Q: The target is a plasmid stabilization protein from an unclassified Sphingomonas, possibly just one domain of it, and the binder is a 71-residue minibinder.

Target: MILRWSQTARDDLTDILLHIAADDPAMALRFIDGLTTVGEALLDAPRGYPIVDGIRAKNIRRRSYRGYGLYYRVMGERLTILRVLHGARDVHSLLDKNPATD

Starting design: SLEKIRLKLRKLRRKLDERENRRRAKEEAEGEKEGSEEEVEQTKELLRRIEKKLVDIQNGFENDEEDEQEQ

Co-folded model of the target and the binder:
């Protein structure tokens, strides 16, 4: 099984790193290392984390890490991390973007 | 793109430099101490490490230094 980070997830990591680094550059590096380690560890149990409920996108799973969620999907032999988002609420607006009404 | 990353790093560097300059000016006005050169050097090194991490993230964590492992 192959791990991939979508471009959007890589942009999420970039934003997180820069946000923390404005206050604490050393903590920013450690936090990103923790996120990427947790992301890599998904390969040990690809279907071991809960499917996200209440969104239009199907078969998205969530692994939590220190207030962030790694949102990913398994398709065949590919595990793709789609987003890395703070809190649960951002998921609804970002993963369900633009249903017909908004 | 590497250019967008470089712009973001310049903004971060500017913010950290401004904080350091304010701290230094305050310490000189109060006549307290001179330990700040080591902190500036540590911050510069951390910024270099941050730049490398950002490049790695945008490359999808590929190691362009494949010298460790062959293609």
């Amino acid at each position: 099984m192959i791990l991939r980070w979508s471009q959007t997830a890589r942009d999420d990591l970039t934003d997180i790193l820069l946000h923390i680094a404005a206050d604490d550059p050393a903590m920013a590096l450690r936090f990103i290392d923790g996120l990427t380690t947790v992301g890599e560890a998904l390969l040990d149990a690809p279907r071991g984390y809960p499917i996200v409920d209440g969104i239009r996108a199907k078969n998205i799973r969530r692994r939590s890490y220190r207030g962030y969620g790694l949102y990913y999907r398994v398709m065949g032999e590919r595990l793709t991390i789609l987003r890395v988002l703070h809190g649960a609420r951002d998921v609804h607006s970002l993963l369900d973007k633009n249903p017909a009404t908004d | 793109s590497l250019e967008k990353i470089r712009l973001k790093l310049r903004k971060l560097r500017r913010k950290l430099d401004e904080r350091e300059n304010r701290r230094r000016a305050k310490e000189e006005a109060e006549g307290e101490k001179e330990g700040s050169e080591e902190e500036v050097e540590q911050t510069k090194e951390l910024l270099r490490r941050i730049e490398k991490k950002l490049v790695d993230i945008q490359n999808g964590f590929e190691n362009d230094e494949e010298d460790e492992q062959e293609q």

How does the binder sit?

A: The structures and changes in binding described here are all predictions, not measurements. From the binder's first helix, K8 forms a salt bridge with target D15, L12 and L16 rest against target A21, A22 and P25, and R19 hydrogen-bonds to the target's backbone. The second helix lays L46, I50, L54, I57 and F61 along a largely nonpolar stretch running from target P25 and L29 past L17 and L13 to W5. Beside them, binder K53 pairs with target D33, and binder Q58 hydrogen-bonds to target Q7, D11 and T14.

Q: The first round makes the replacement F61A. What happens?

A: Predicted binding is about the same. The ring at binder position 61, in the second helix, lies against target W5, L13 and T36, whereas alanine only grazes target R10. Binder Q58 also loses its backbone hydrogen bond to that arginine. The lost contacts do not explain the even result, and the starting design remains the incumbent.

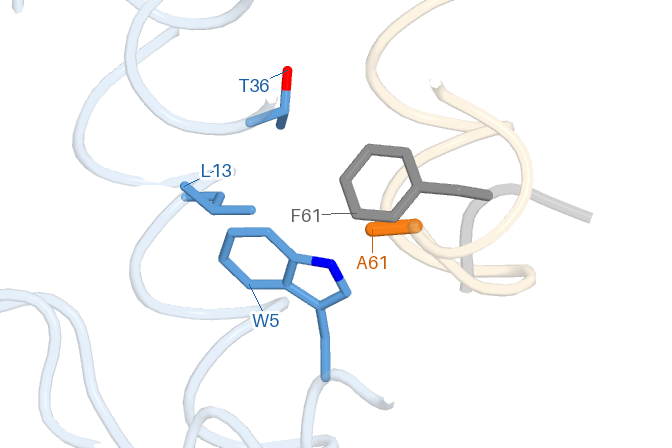
F61A with target W5, L13 and T36; in all close-ups the old side chain is gray, the new one orange and the target's residues blue. The close-ups each come from a single predicted structure, whose polar contacts are dashed; the discussion ignores those that don't recur across predictions.

Q: What about R19N, in the first helix?

A: It ties with the incumbent in silico and is not kept. Asparagine, like arginine, hydrogen-bonds to the backbone of target A22, so a shorter, neutral donor seems sufficient.

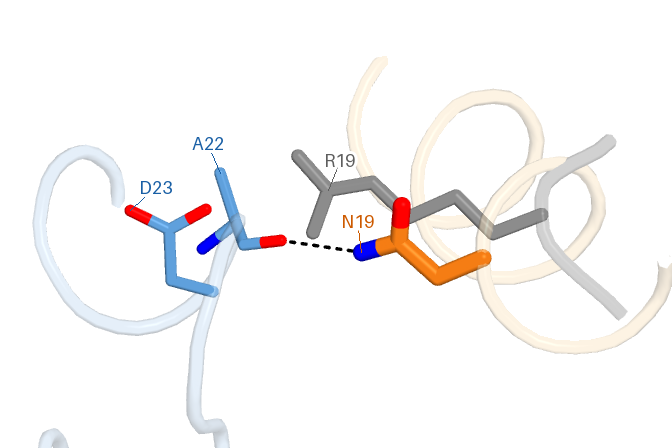
R19N with target A22 and D23.

Q: How do K8R, Q58F and N63I fare together?

A: This variant is a better predicted binder and becomes the incumbent. In the first helix, R8 preserves the lysine's salt bridge to target D15 and its contact with target L18. In the second, F58 gives up the glutamine's hydrogen bonds to target Q7, D11 and T14, keeping the backbone bond to target R10. Binder position 63, in a loop, has no lasting contact before or after. The contacts do not account for the gain, and no single replacement can be credited.

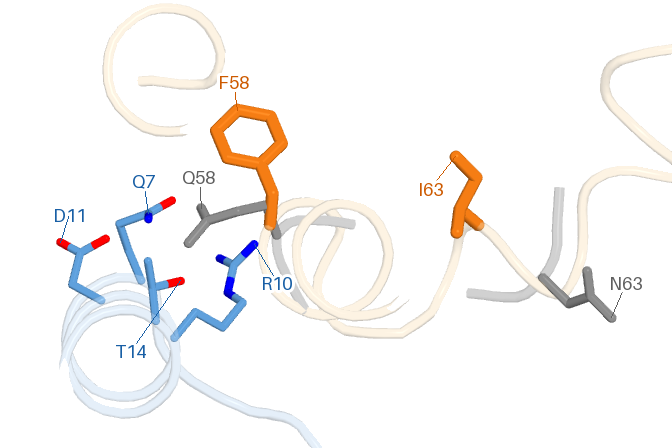
Q58F and N63I with target Q7, R10, D11 and T14.

Q: And I57L, in the second helix?

A: It underperforms in silico and is dropped. Isoleucine nestles against target R10 and L13. Leucine still meets L13 and makes a backbone hydrogen bond to R10, but binder F61 loses touch with target L13 and T36. The two side chains are the same size, so the likely issue is shape: branching farther from the backbone may disturb the fit nearby.

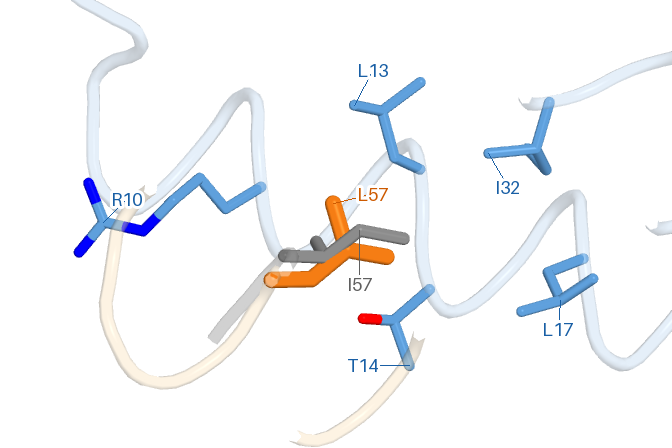
I57L with target R10, L13, T14, L17 and I32.

Q: What if I57L comes with F61E and E66L?

A: The result is a poorer predicted binder, so the incumbent stands. Binder L57 behaves as before, E61 keeps none of the ring's contacts, and position 66, in the third helix, has no stable contact either way. Binder F58 loses its bond to target R10, while binder I63 and D64 reach target W5 and R4, respectively. Since I57L is unfavorable alone, this round says little about the other two replacements.

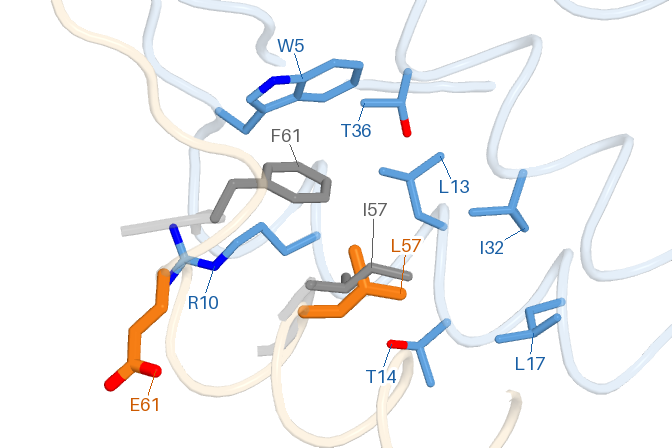
I57L and F61E with target W5, R10, L13, T14, L17, I32 and T36.

Q: What does F61E do alone?

A: It underperforms by a wide margin in silico and is discarded. Glutamate leaves the site formed by target W5, L13 and T36 and merely brushes target R4. The whole binder shifts: its L9, I50 and L54 find new contacts, but its L16, R19 and K53 lose those with target P25, D23 and L17, respectively. Alanine was tolerated in the starting design, so the cost probably comes from placing a charge at a largely nonpolar site, more than from losing the ring.

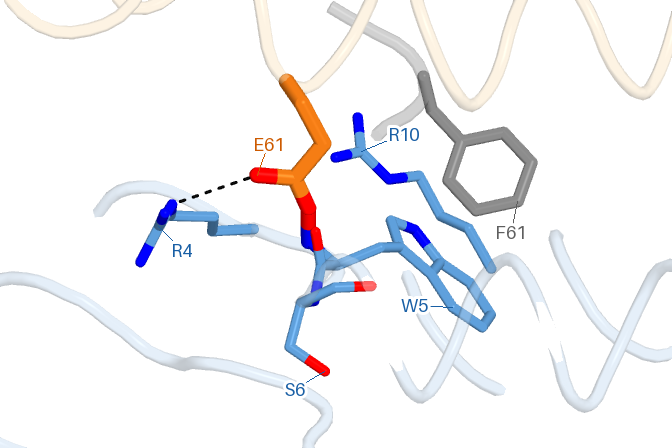
F61E with target R4, W5, S6 and R10, the old binder laid onto the new pose.

Q: The next round combines R19K, K53L and F61E. How does it compare?

A: It is a far poorer predicted binder, and nothing carries forward. No reliable placement emerges, so the new contacts are unknown. In the incumbent, binder R19 bonds to the backbone of target A22 and D23, while binder K53 lies along target L17 and I32 and pairs with D33. Leucine cannot make that salt bridge, but F61E alone may explain much of the decline.

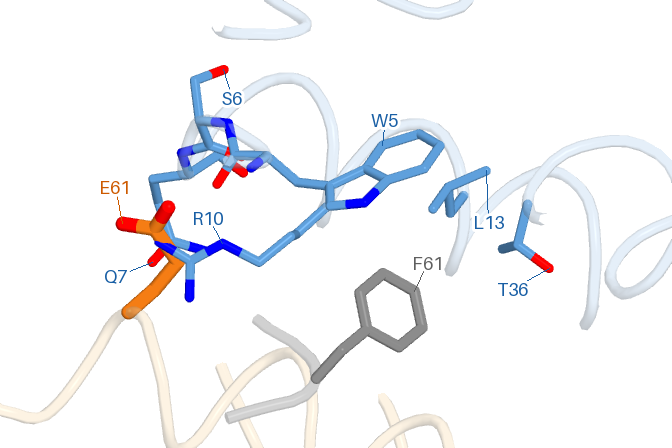
F61E with target W5, S6, Q7, R10, L13 and T36, the variant laid onto the earlier design's pose.

Q: What comes of L46S, in the second helix?

A: The incumbent outperforms it in silico and stays. Leucine covers target P25 and A26, while serine reaches only P25. A small polar side chain presumably buries less of this nonpolar patch.

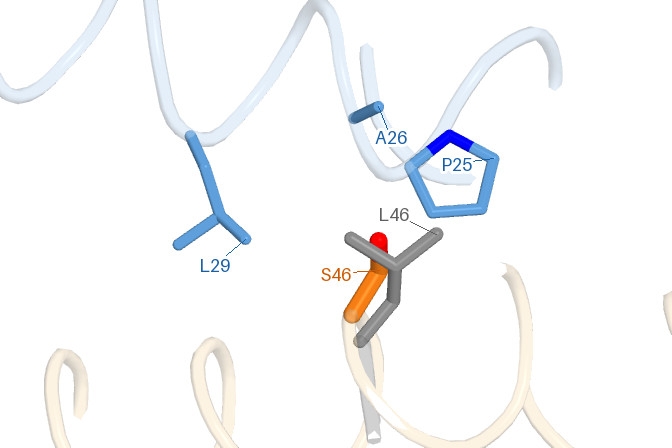
L46S with target P25, A26 and L29.

Q: How about L12K, I50M and I57V?

A: Predicted binding is much poorer, and all three are set aside. The binder cannot be placed with confidence. In the incumbent, L12 touches target A21 and A22, I50 touches target P25 and L29, and I57 touches target R10 and L13. Adding a charge, a more flexible chain and a smaller one at these sites could each loosen the fit, but their effects cannot be separated.

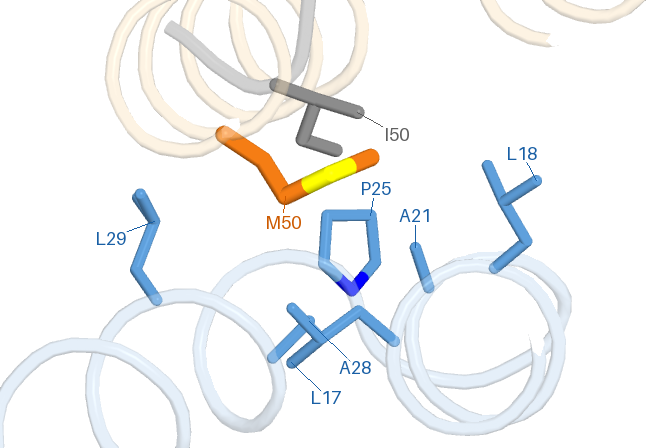
I50M with target L17, L18, A21, P25, A28 and L29.

Q: And I5T, K15F and L54A?

A: Together they underperform heavily in silico, leaving the incumbent in place. In the first helix, T5 loses the isoleucine's faint contact with target T14, while F15 sits more fully against target A22 than lysine did. In the second, L54 spans target T14, L17 and L18, whereas alanine only just reaches L17. A gap in the middle of the interface is a plausible cause, though L54A is not isolated.

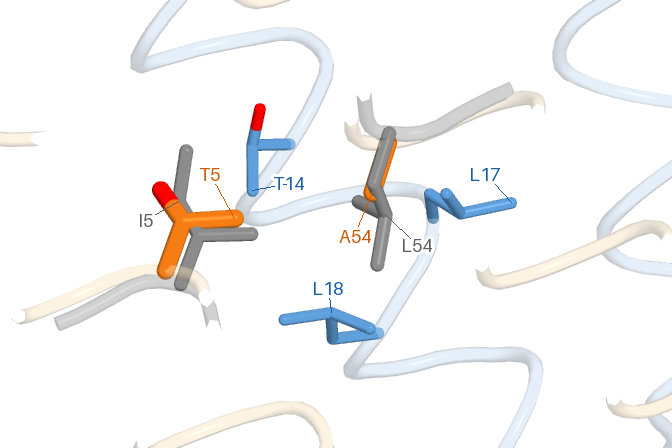
L54A and I5T with target T14, L17 and L18.

Q: What is the effect of F58H?

A: The prediction is essentially unchanged, and F58 stays. Both residues make only a backbone hydrogen bond with target R10, which may be why a more polar ring serves equally well.

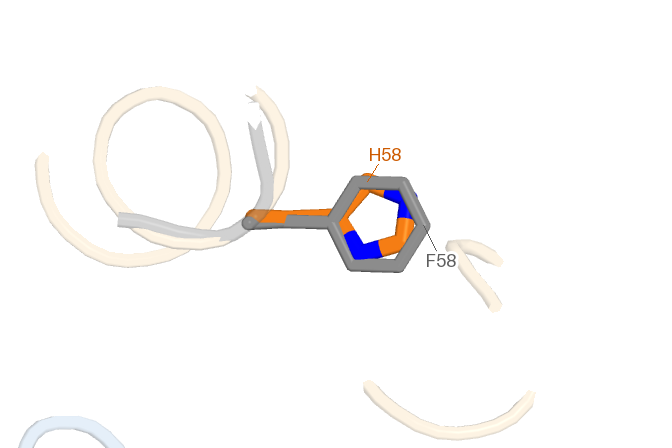
F58H, with no target residue close enough to be drawn.

Q: What about T43L, in the second helix?

A: It outperforms the incumbent in silico and takes its place. Threonine has no lasting contact with the target, while leucine lightly touches target P25. It may extend the nonpolar cover there, and leucine also favors helices more than threonine does. So faint a contact leaves the reason uncertain.

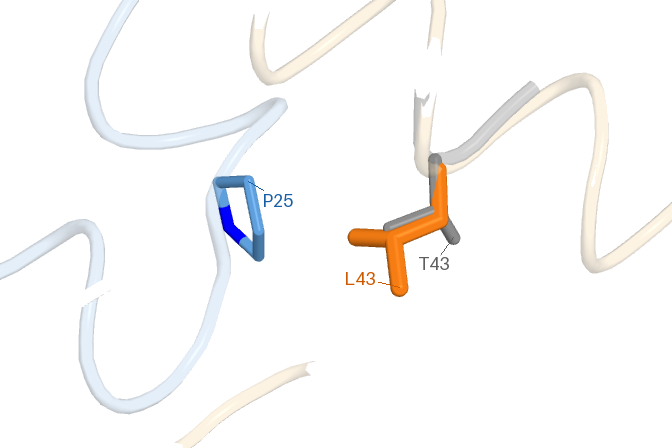
T43L with target P25.

Q: How do L16S, K53L and F61E do on this incumbent?

A: They give a much poorer predicted binder and are not adopted. There is no dependable pose from which to read new contacts. The replacements remove the binder leucine against target P25, the lysine paired with target D33, and the ring against target W5 and L13. With F61E present, the other two cannot be judged.

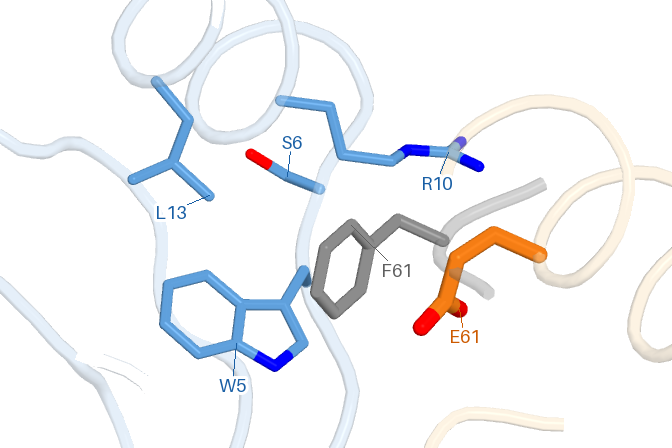
F61E with target W5, S6, R10 and L13.

Q: And F61E by itself, now that L43 is present?

A: Again it underperforms severely in silico, and F61 is retained. Glutamate trades target W5 and L13 for a salt bridge with target R4, and the binder shifts. Its I5, L9 and L43 settle against target T14, L18 and P25, respectively, but its K53 loses target L17 and its L54 loses target L18. The new ion pair apparently cannot make up for the disturbed fit.

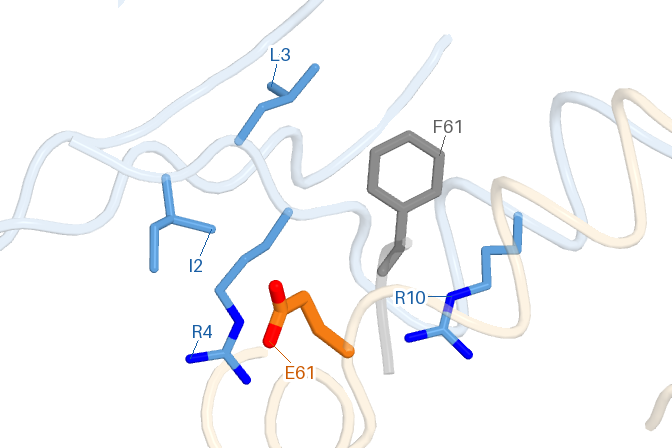
F61E with target I2, L3, R4 and R10, the old binder laid onto the new pose.

Q: What does I5L do, in the first helix?

A: It comes out level in silico and is not taken up. Either side chain just skims target T14, so shape seems to matter little at this edge.

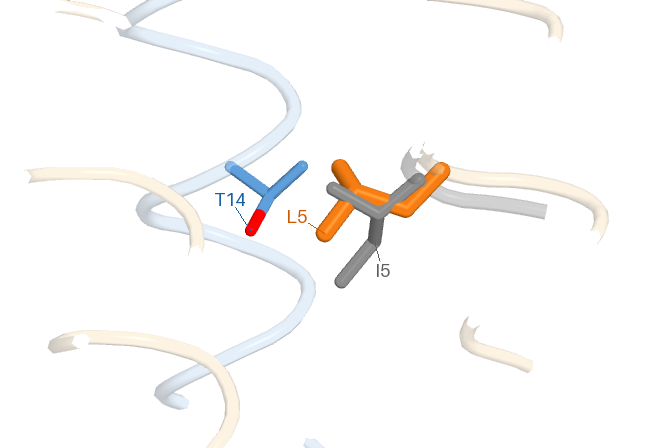
I5L with target T14.

Q: And E66L alone?

A: Predicted binding holds about steady, so the incumbent stays. Neither residue at this third-helix position makes a persistent contact with the target, which fits the lack of effect.

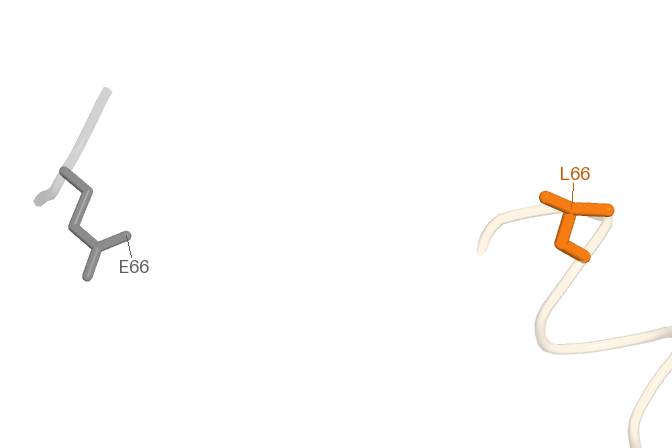
E66L, the old binder laid onto the new pose, with no target residue close enough to be drawn.

Q: Which design is best overall?

A: The one carrying K8R, T43L, Q58F and N63I. It is a far better predicted binder than the start, and its interface is modelled with confidence.

Final design: SLEKIRLRLRKLRRKLDERENRRRAKEEAEGEKEGSEEEVEQLKELLRRIEKKLVDIFNGFEIDEEDEQEQ

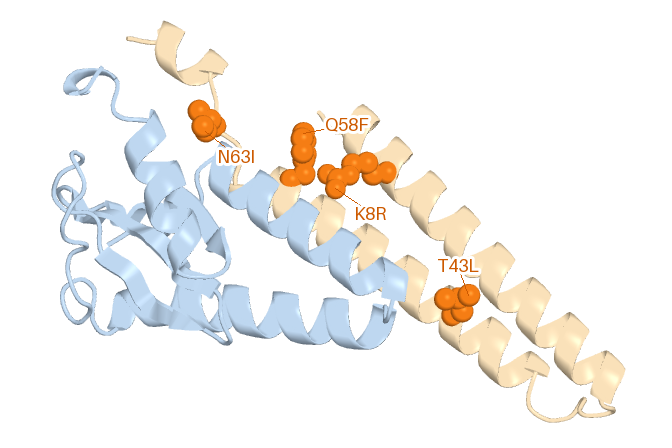
The final complex, with the target pale blue, the binder pale orange and the side chains that differ from the start as orange spheres.

Q: What does this target want from a binder?

A: The predictions favor a continuous nonpolar face on the binder's second helix. That means leucine over serine at 46, against target P25 and A26, isoleucine over leucine at 57, against target R10 and L13, and leucine over threonine at 43. Binder I50 and L54 fill the middle, with L12 and L16 alongside, though the case for these four rests on contacts and combined replacements. The best design also keeps positive charges at binder 8 and 53, facing target D15 and D33, and a hydrogen-bond donor at 19.

Binder positions 5, 19, 58 and 66 tolerate the alternatives tried singly. Position 61 holds phenylalanine against target W5 and L13, and accepts alanine in the starting design. The predictions disfavor glutamate there, even when it finds a salt bridge, and they caution against shrinking or adding charge to the nonpolar middle of the interface.